An aspartate on a helix, with a tyrosine in the loop just before it, marks a largely helical site on bacterial large ribosomal subunit protein uL22. Our binder is an antibody Fv. Every structure and outcome here comes from a model, and none has been checked at the bench.

The target: MEAKAVARYIRMAPRKSRVIVDLIRGKYVDEAMETLRFTGRRAAGPVQKVLASAIANAKVKFDAKVDILYIKEAFVDKGPTLRRFMPRAMGRATRINKMTSHITVVVAERQ

The starting binder: VH: EVQLVESGGGLVQPGKSLKLSCEASGFTFSKYFMHWVRQAPGRGLESVAYISSDGSIIKYADAVKGRFTVSRDNAKNLLFLQMNILKSEDTAMYYCARIHRGKAYWGQGTMVTVSS VL: DIQMTQSPSSLPASLGDRVTINCQASQDVYFFLNWYQQKPGKAPKLLIYYADNLADGVPSRFSGSGSGRDSSFTISSLESEDIGSYYCQQGYGGYITFGPGTKLEIK

In silico complex, binder last:
């Protein structure tokens, strides 16, 4: 049995988020949370929240035993680029592109 | 059985130093993060320091940063707390603890009294 | 640091009573919340971990519930051996912190 959580539209480049999810893939969830606590990278916060959501989903879905949960899958998809316009003099606007990420974490009980 | 035994407590004057030790047995010490937790007389529990299994990750309570240093000797199964520039508010029972995955093991504690 | 509060700070109760202690965190700690019992002169004993799981050897009259910022601890029917102090402890936001404690006394 497994459970998933997805965080969409995270304002972070996918490459930066992938470094973090690669650190935690395959770990027990409490070990992963400790890893995320101490990494010091900006991407750790969103990943930690997604992991916490996946664990909560597992408890609802199959009454998961958290101490045997591990990270079965963790990956990052490129989200849409957020396009904004900044007002400039003489009625013109400058386009600003910001990349987003979708972070997915899947947890399962290890037998 | 898991055992944690603290030592090195005593009466010291403010501004002086003291080093606490914790001897671990009954488990593979080098695999576990370790904690120092203190409790002032009649008061609640306060986390003091935290050290990862290989010593590469260390955290301190704000009240002790710059004054206390945690370290470990995995070959000898020893955890240490070097306490410098002691203040009266550091007076407490100091516990060595292993808190991990729904298990928590505590020593009996060693008393540190900081008084003139 | 994540600040933890507990209520009440002192709780007189009679044998057989249902007793509830509340714990609040300054931010979301999800399920990363433990409950400890401490007898005078003794080290704390873990009762509940990850908000609602009984630790090994802990009687079923003890339970925990809640998540996020608000959690509670319940003794369904108070026994004389349950006298002592109770602490919540968060383990989510990195450095662990404890609540200020609740002293449980028999009337």
């Amino acid at each position: 049995m497994e459970a998933k959580a997805v965080a969409r539209y995270i304002r972070m480049a996918p490459r930066k988020s992938r470094v973090i999810v690669d650190l935690i893939r395959g770990k027990y969830v409490d070990e992963a949370m400790e890893t995320l606590r101490f990494t010091g990278r900006r991407a750790a916060g969103p990943v930690q929240k997604v992991l916490a959501s996946a664990i909560a989903n597992a408890k609802v879905k199959f009454d998961a035993k958290v101490d045997i949960l591990y990270i079965k899958e963790a990956f990052v998809d490129k989200g849409p680029t957020l396009r904004r316009f900044m007002p400039r003099a003489m009625g013109r606007a400058t386009r600003i592109n910001k990349m987003t990420s979708h972070i997915t974490v899947v947890v399962a009980e290890r037998q | 059985e898991v055992q944690l035994v603290e030592s090195g407590g005593g009466l010291v004057q403010p501004g002086k130093s003291l080093k606490l030790s914790c001897e671990a047995s009954g488990f593979t010490f080098s695999k576990y993060f370790m904690h120092w937790v203190r409790q002032a007389p009649g008061r609640g529990l306060e986390s003091v320091a935290y050290i990862s299994s290989d010593g590469s990750i260390i955290k301190y309570a704000d009240a002790v940063k710059g004054r206390f240093t945690v370290s470990r000797d995995n070959a000898k199964n020893l955890l240490f707390l070097q306490m410098n520039i002691l203040k009266s508010e550091d007076t407490a029972m100091y516990y060595c603890a292993r808190i991990h995955r729904g298990k928590a093991y505590w020593g009996q504690g060693t008393m540190v009294t900081v008084s003139s | 640091d994540i600040q933890m509060t507990q209520s009440p700070s002192s709780l007189p109760a009679s044998l057989g009573d249902r007793v509830t202690i509340n714990c609040q965190a300054s931010q979301d700690v999800y399920f990363f919340l433990n409950w400890y019992q401490q007898k005078p002169g003794k080290a704390p004993k873990l009762l509940i971990y990850y908000a609602d799981n009984l630790a090994d050897g802990v009687p079923s009259r003890f339970s925990g519930s809640g998540s996020g910022r608000d959690s509670s601890f319940t003794i369904s029917s108070l026994e004389s051996e349950d006298i002592g102090s109770y602490y919540c402890q968060q383990g989510y936001g990195g450095y662990i912190t404890f609540g200020p404690g609740t002293k449980l006394e028999i009337k």

Binder residues carry HC for heavy chain or LC for light chain, numbered sequentially along each, while bare numbers belong to the target. Each step modifies the incumbent, the best design so far.

## Step 1: HC I57M and LC Y50N

HC I57 rests against F38, while LC Y50 hydrogen-bonds to D30 and touches V66. Do HC I57M and LC Y50N together make a stronger binder, a weaker one, or no change?

No change is predicted, so the starting design stays. The methionine still meets F38, and the asparagine keeps V66 but loses the hydrogen bond. We cannot separate their effects.

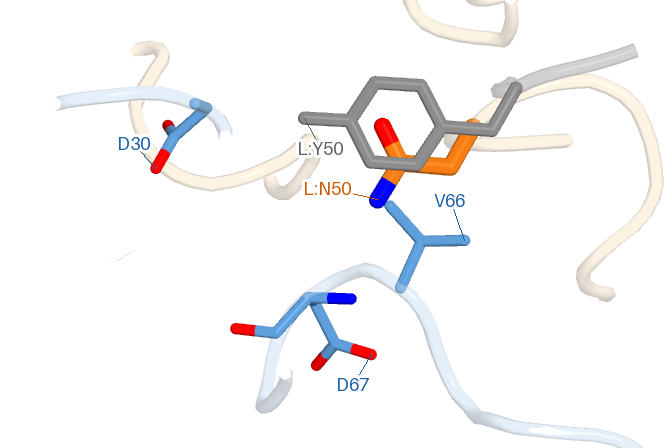
LC Y50N beside D30, V66 and D67, with the old side chain gray, the new one orange and target residues blue. Dashes in these pictures mark polar contacts in a single prediction; the discussion ignores those that don't recur across predictions.

## Step 2: HC F33L

The ring of HC F33 lies against E34. What does HC F33L do to the interaction?

Nothing notable: the modelled interaction holds, and we keep the incumbent. Leucine only grazes E34, suggesting that the ring's contact contributes little.

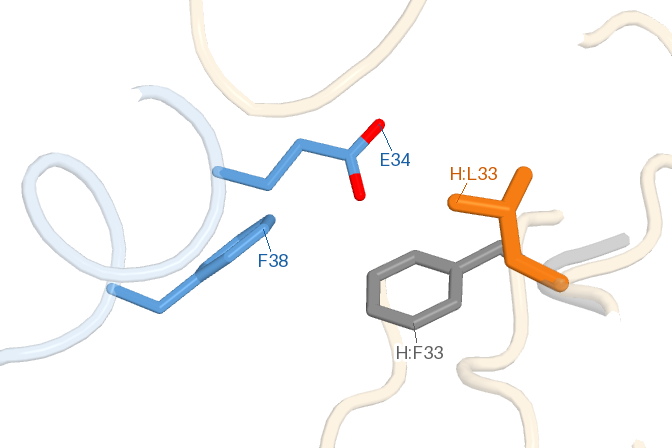
HC F33L with target E34 and F38.

## Step 3: LC Y92R

LC Y92 leans on M33. Should we expect LC Y92R to enhance affinity or reduce it?

We expect neither, and it is set aside. The M33 contact gives way to a backbone hydrogen bond with R37, perhaps an even trade.

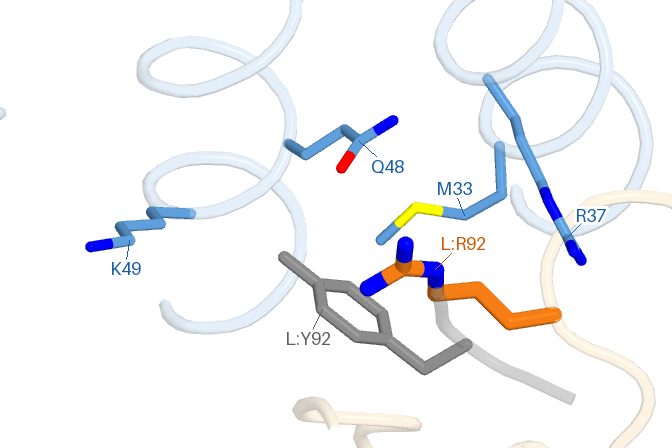
LC Y92R with target M33, R37, Q48 and K49.

## Step 4: HC R101I and LC Y92R

HC R101 touches Y28, forms a salt bridge with D30 and hydrogen-bonds to the D67 backbone; LC Y92 meets M33. Where does HC R101I with LC Y92R belong: stronger, weaker or unchanged?

Far weaker, by prediction, and the pair is dropped. The model cannot place this variant reliably. Since LC Y92R alone is tolerated, suspicion falls on the isoleucine, which offers D30 neither charge nor hydrogen bond, though the combination may matter.

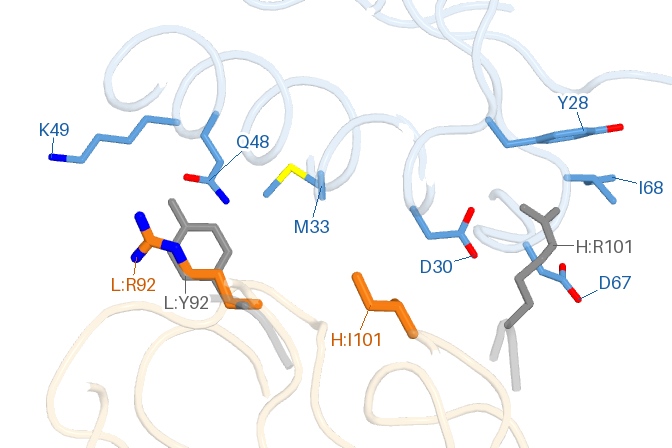
HC R101I and LC Y92R laid onto the earlier design's pose, near Y28, D30, M33 and D67.

## Step 5: HC R101H

Consider HC R101 again, with its links to Y28, D30 and D67. How does the interaction respond to HC R101H?

It is predicted to hold, leaving the incumbent in place. Histidine touches Y28, D30 and E31 and hydrogen-bonds to D30. Apparently a polar partner can stand in for the salt bridge.

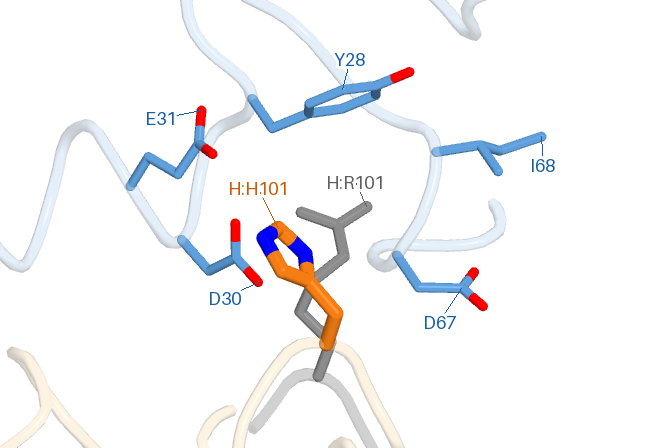
HC R101H with target Y28, D30, E31, D67 and I68.

## Step 6: HC H100F

HC H100, in the third heavy-chain binding loop, makes no lasting contact with the target. Is HC H100F likely to raise affinity or lower it?

It is expected to raise it, and becomes the incumbent. Phenylalanine has no lasting contact either, but LC Y30 gains M33 and LC F31 gains D30 and M33, while HC F33 loses E34. The effect seems indirect, perhaps through how the loops settle together.

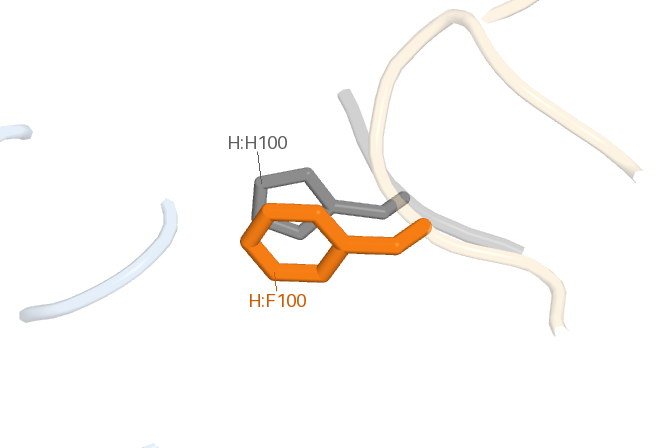
HC H100F, with no target residue near enough to be drawn.

## Step 7: LC F31L

LC F31 now spans D30, M33, I55 and V66. Would you call LC F31L stronger, weaker or the same?

The prediction is weaker, so phenylalanine stays. Of those partners leucine keeps only I55, and LC Y30 loses M33. New heavy-chain contacts with E31 and E34 evidently fail to compensate. This mostly nonpolar patch seems to need a broad ring.

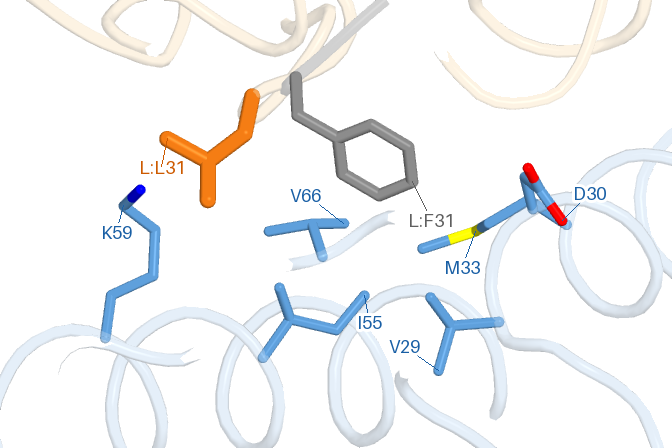
LC F31L with target D30, M33, I55, K59 and V66.

## Step 8: HC I57R

HC I57 sits against the ring of F38. What becomes of the interaction with HC I57R?

It loosens in the model, and we keep isoleucine. Arginine still reaches F38, but contacts around D30 rearrange and LC Y30 loses M33. With methionine tolerated in step 1, charge or extra length may be the trouble.

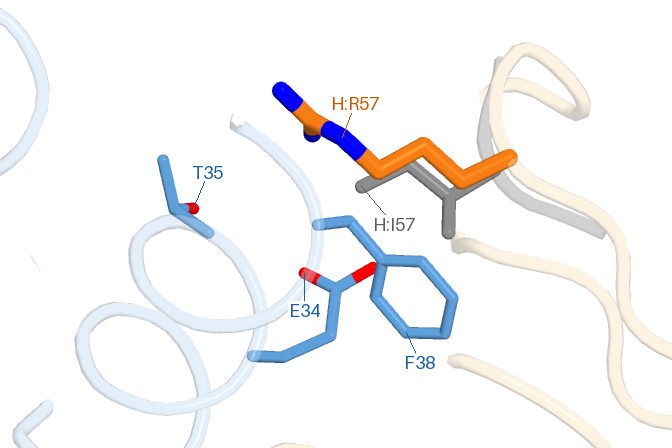
HC I57R near E34, T35 and F38, with the old binder laid onto the new pose.

## Step 9: LC F31V and LC F32T

LC F31 covers D30, M33, I55 and V66, and LC F32 adjoins D30 and M33. Do LC F31V and LC F32T enhance affinity or reduce it?

They are expected to reduce it sharply, and are discarded. No dependable binding arrangement emerges. Short, branched side chains probably cannot fill the space of these rings, though we cannot apportion the loss.

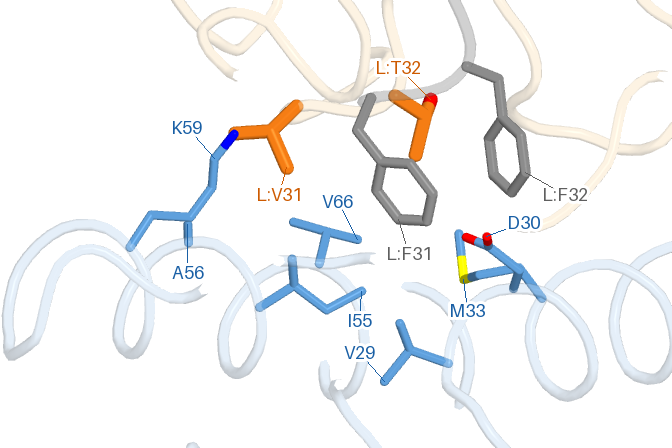
LC F31V and LC F32T with target D30, M33, I55 and V66.

## Step 10: LC Y49N and LC Y92F

The framework residue LC Y49 touches and hydrogen-bonds to D67. LC Y92 now lies against R37 and Q48, hydrogen-bonding to the latter. Stronger, weaker or unchanged: which describes LC Y49N with LC Y92F?

Stronger, the model predicts, and both enter the incumbent. Asparagine lets go of the target, while phenylalanine meets M33, R37 and Q48, with a backbone hydrogen bond to R37. The binder shifts, gaining heavy-chain contacts with E34 and F38 but losing some at D30 and M33, including the HC R101 salt bridge. Better overall seating may explain the gain, which neither replacement can claim alone.

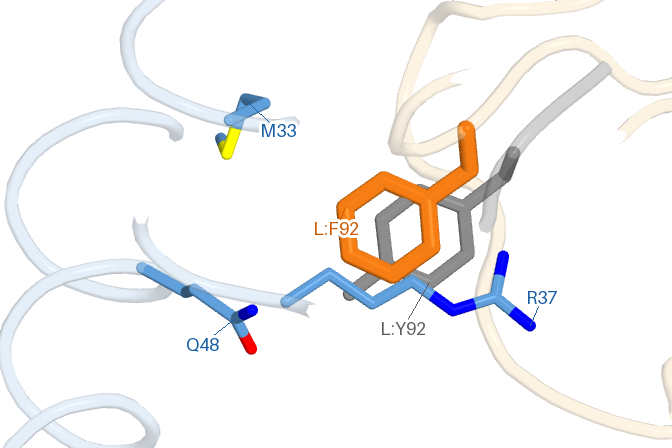
LC Y92F with target M33, R37 and Q48.

## Step 11: LC Y50S

LC Y50 hydrogen-bonds to D30 and lies along D30, V66 and D67. What does LC Y50S do to the interaction?

It loosens it greatly in the prediction, so tyrosine stays. Serine retains only V66, and contacts with F38 and A52 disappear elsewhere. The lost hydrogen bond is an incomplete explanation, because asparagine also loses it in step 1. Serine may be too small, or the position may matter more in the shifted arrangement.

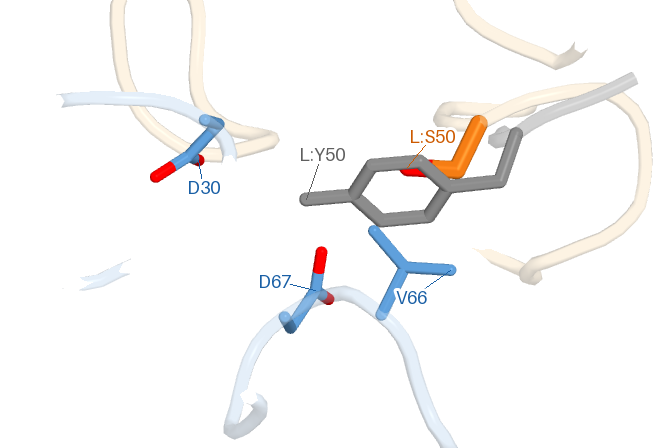
LC Y50S with target D30, V66 and D67.

## Step 12: HC R101K

HC R101 still touches Y28 and D30 and hydrogen-bonds to the D67 backbone. Would HC R101K improve affinity or diminish it?

Neither is expected, and arginine remains. Lysine keeps Y28 and D30 without the bond to D67. As with histidine, a polar side chain beside the aspartate appears sufficient.

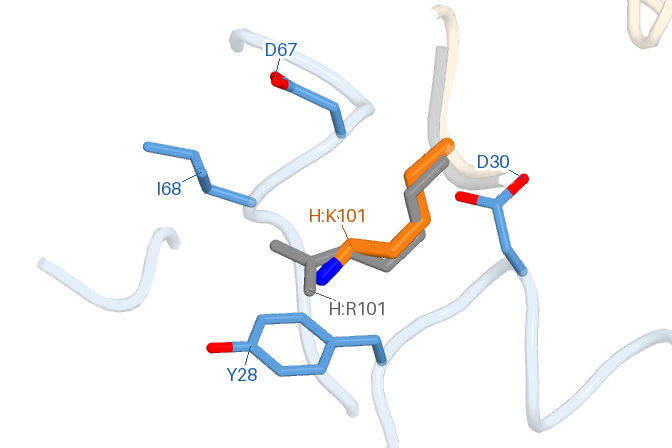
HC R101K with target Y28, D30, D67 and I68.

## Step 13: LC G93T

LC G93 just brushes M33, E34, R37 and F38. Does LC G93T give a stronger binder, a weaker one, or much the same?

A much weaker one is predicted, and glycine stays. Threonine only skims R37, and the binder moves, losing the HC Y50 hydrogen bond to E34 and the HC K59 contact with F38. There may be no room for a side chain, or the loop may need glycine's backbone freedom.

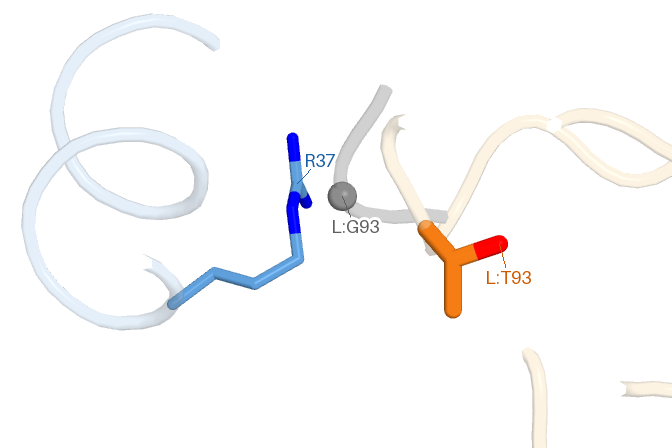
LC G93T near R37, with the old binder laid onto the new pose.

## Step 14: HC F33I

HC F33 is again resting against E34. How does HC F33I affect the interaction?

It tightens the modelled interaction and joins the incumbent. Isoleucine hardly reaches E34, but HC Y50 gains F38 and HC F100 gains D30, while LC F31 loses A52. Its shape may let neighbours approach. Smaller size alone is a doubtful explanation, since leucine brings no gain in the starting design.

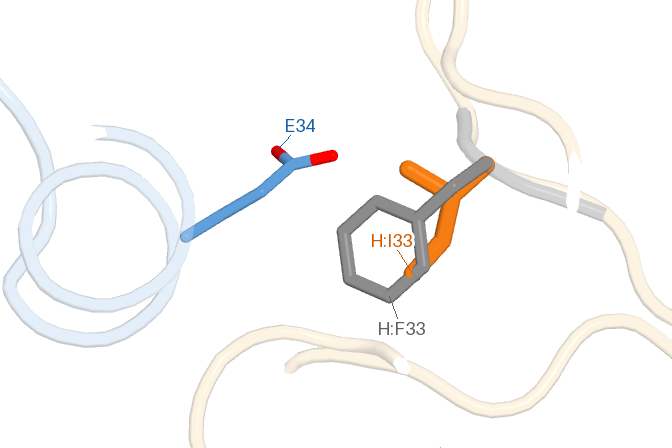
HC F33I with target E34.

## Step 15: LC Y30F

LC Y30 sits against A52. Should LC Y30F be affinity-enhancing or affinity-reducing?

It is expected to be neither, so the incumbent stands. Phenylalanine keeps A52, and LC Y95 adds a backbone hydrogen bond to R37. The hydroxyl looks dispensable.

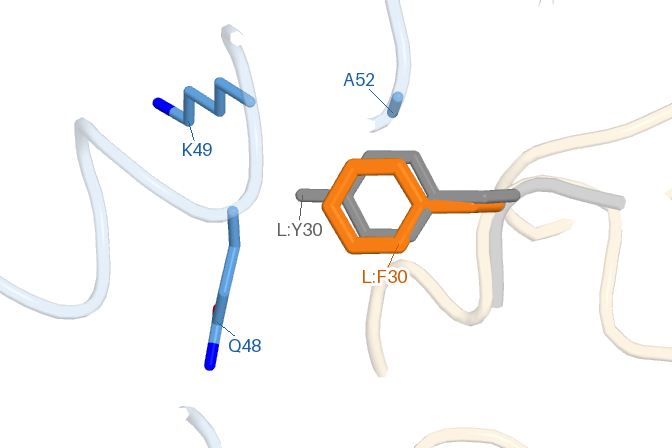
LC Y30F with target Q48, K49 and A52.

## Step 16: LC F32D and LC D52E

LC F32 lies against D30 and M33, and LC D52 forms a salt bridge with K59. Do LC F32D and LC D52E make the binder stronger, weaker or no different?

Far weaker, according to the prediction, and neither is kept. The new aspartate has no stable contact, and the glutamate scarcely reaches K59. Negative charge near D30, the missing ring and the broken salt bridge could all contribute.

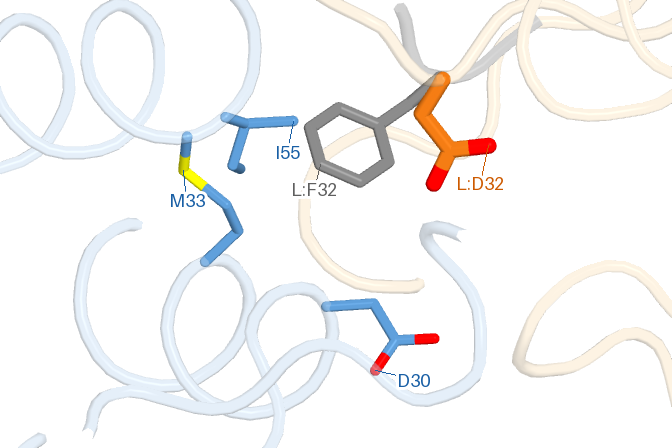
LC F32D with target D30, M33 and I55.

## What does this target want?

The best design comes from step 14 and carries HC F33I, HC H100F, LC Y49N and LC Y92F. It is predicted to bind far better than the start, with a confidently modelled interface.

Its sequence: VH: EVQLVESGGGLVQPGKSLKLSCEASGFTFSKYIMHWVRQAPGRGLESVAYISSDGSIIKYADAVKGRFTVSRDNAKNLLFLQMNILKSEDTAMYYCARIFRGKAYWGQGTMVTVSS VL: DIQMTQSPSSLPASLGDRVTINCQASQDVYFFLNWYQQKPGKAPKLLINYADNLADGVPSRFSGSGSGRDSSFTISSLESEDIGSYYCQQGFGGYITFGPGTKLEIK

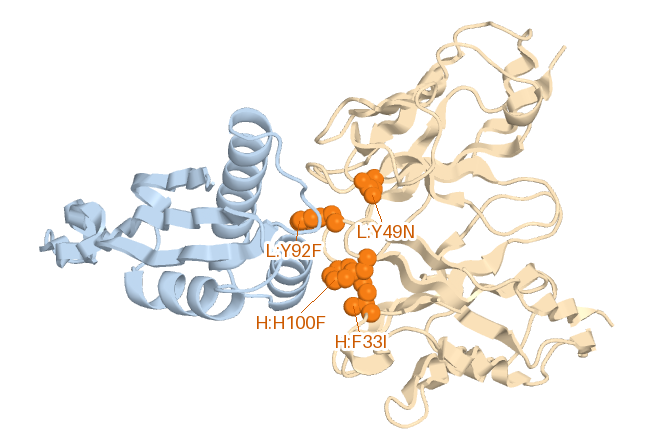
The final complex, with the target pale blue, the binder pale orange and side chains that differ from the start as orange spheres.

The predictions favor aromatic cover across D30, M33 and the neighbouring nonpolar surface: LC F31 at I55 and A56, LC F32 at D30 and M33, and LC F92 at M33, R37 and Q48. At A52, either tyrosine or phenylalanine serves for LC position 30.

Around D30, they favor LC Y50 with its hydrogen bond, HC F100, and a polar residue at HC position 101, whether arginine, lysine or histidine. At E34 and F38, the preferred arrangement has HC Y50 supplying a hydrogen bond, HC K59 alongside, and isoleucines at HC positions 33 and 57. LC D52 pairs with target K59, though its contribution is never isolated.

The predictions argue against shrinking the rings at LC positions 31 and 32, serine at LC position 50, arginine at HC position 57 and threonine in place of LC G93. On the evidence of paired replacements only, they also discourage a nonpolar residue at HC position 101 or an acidic one at LC position 32, both facing D30.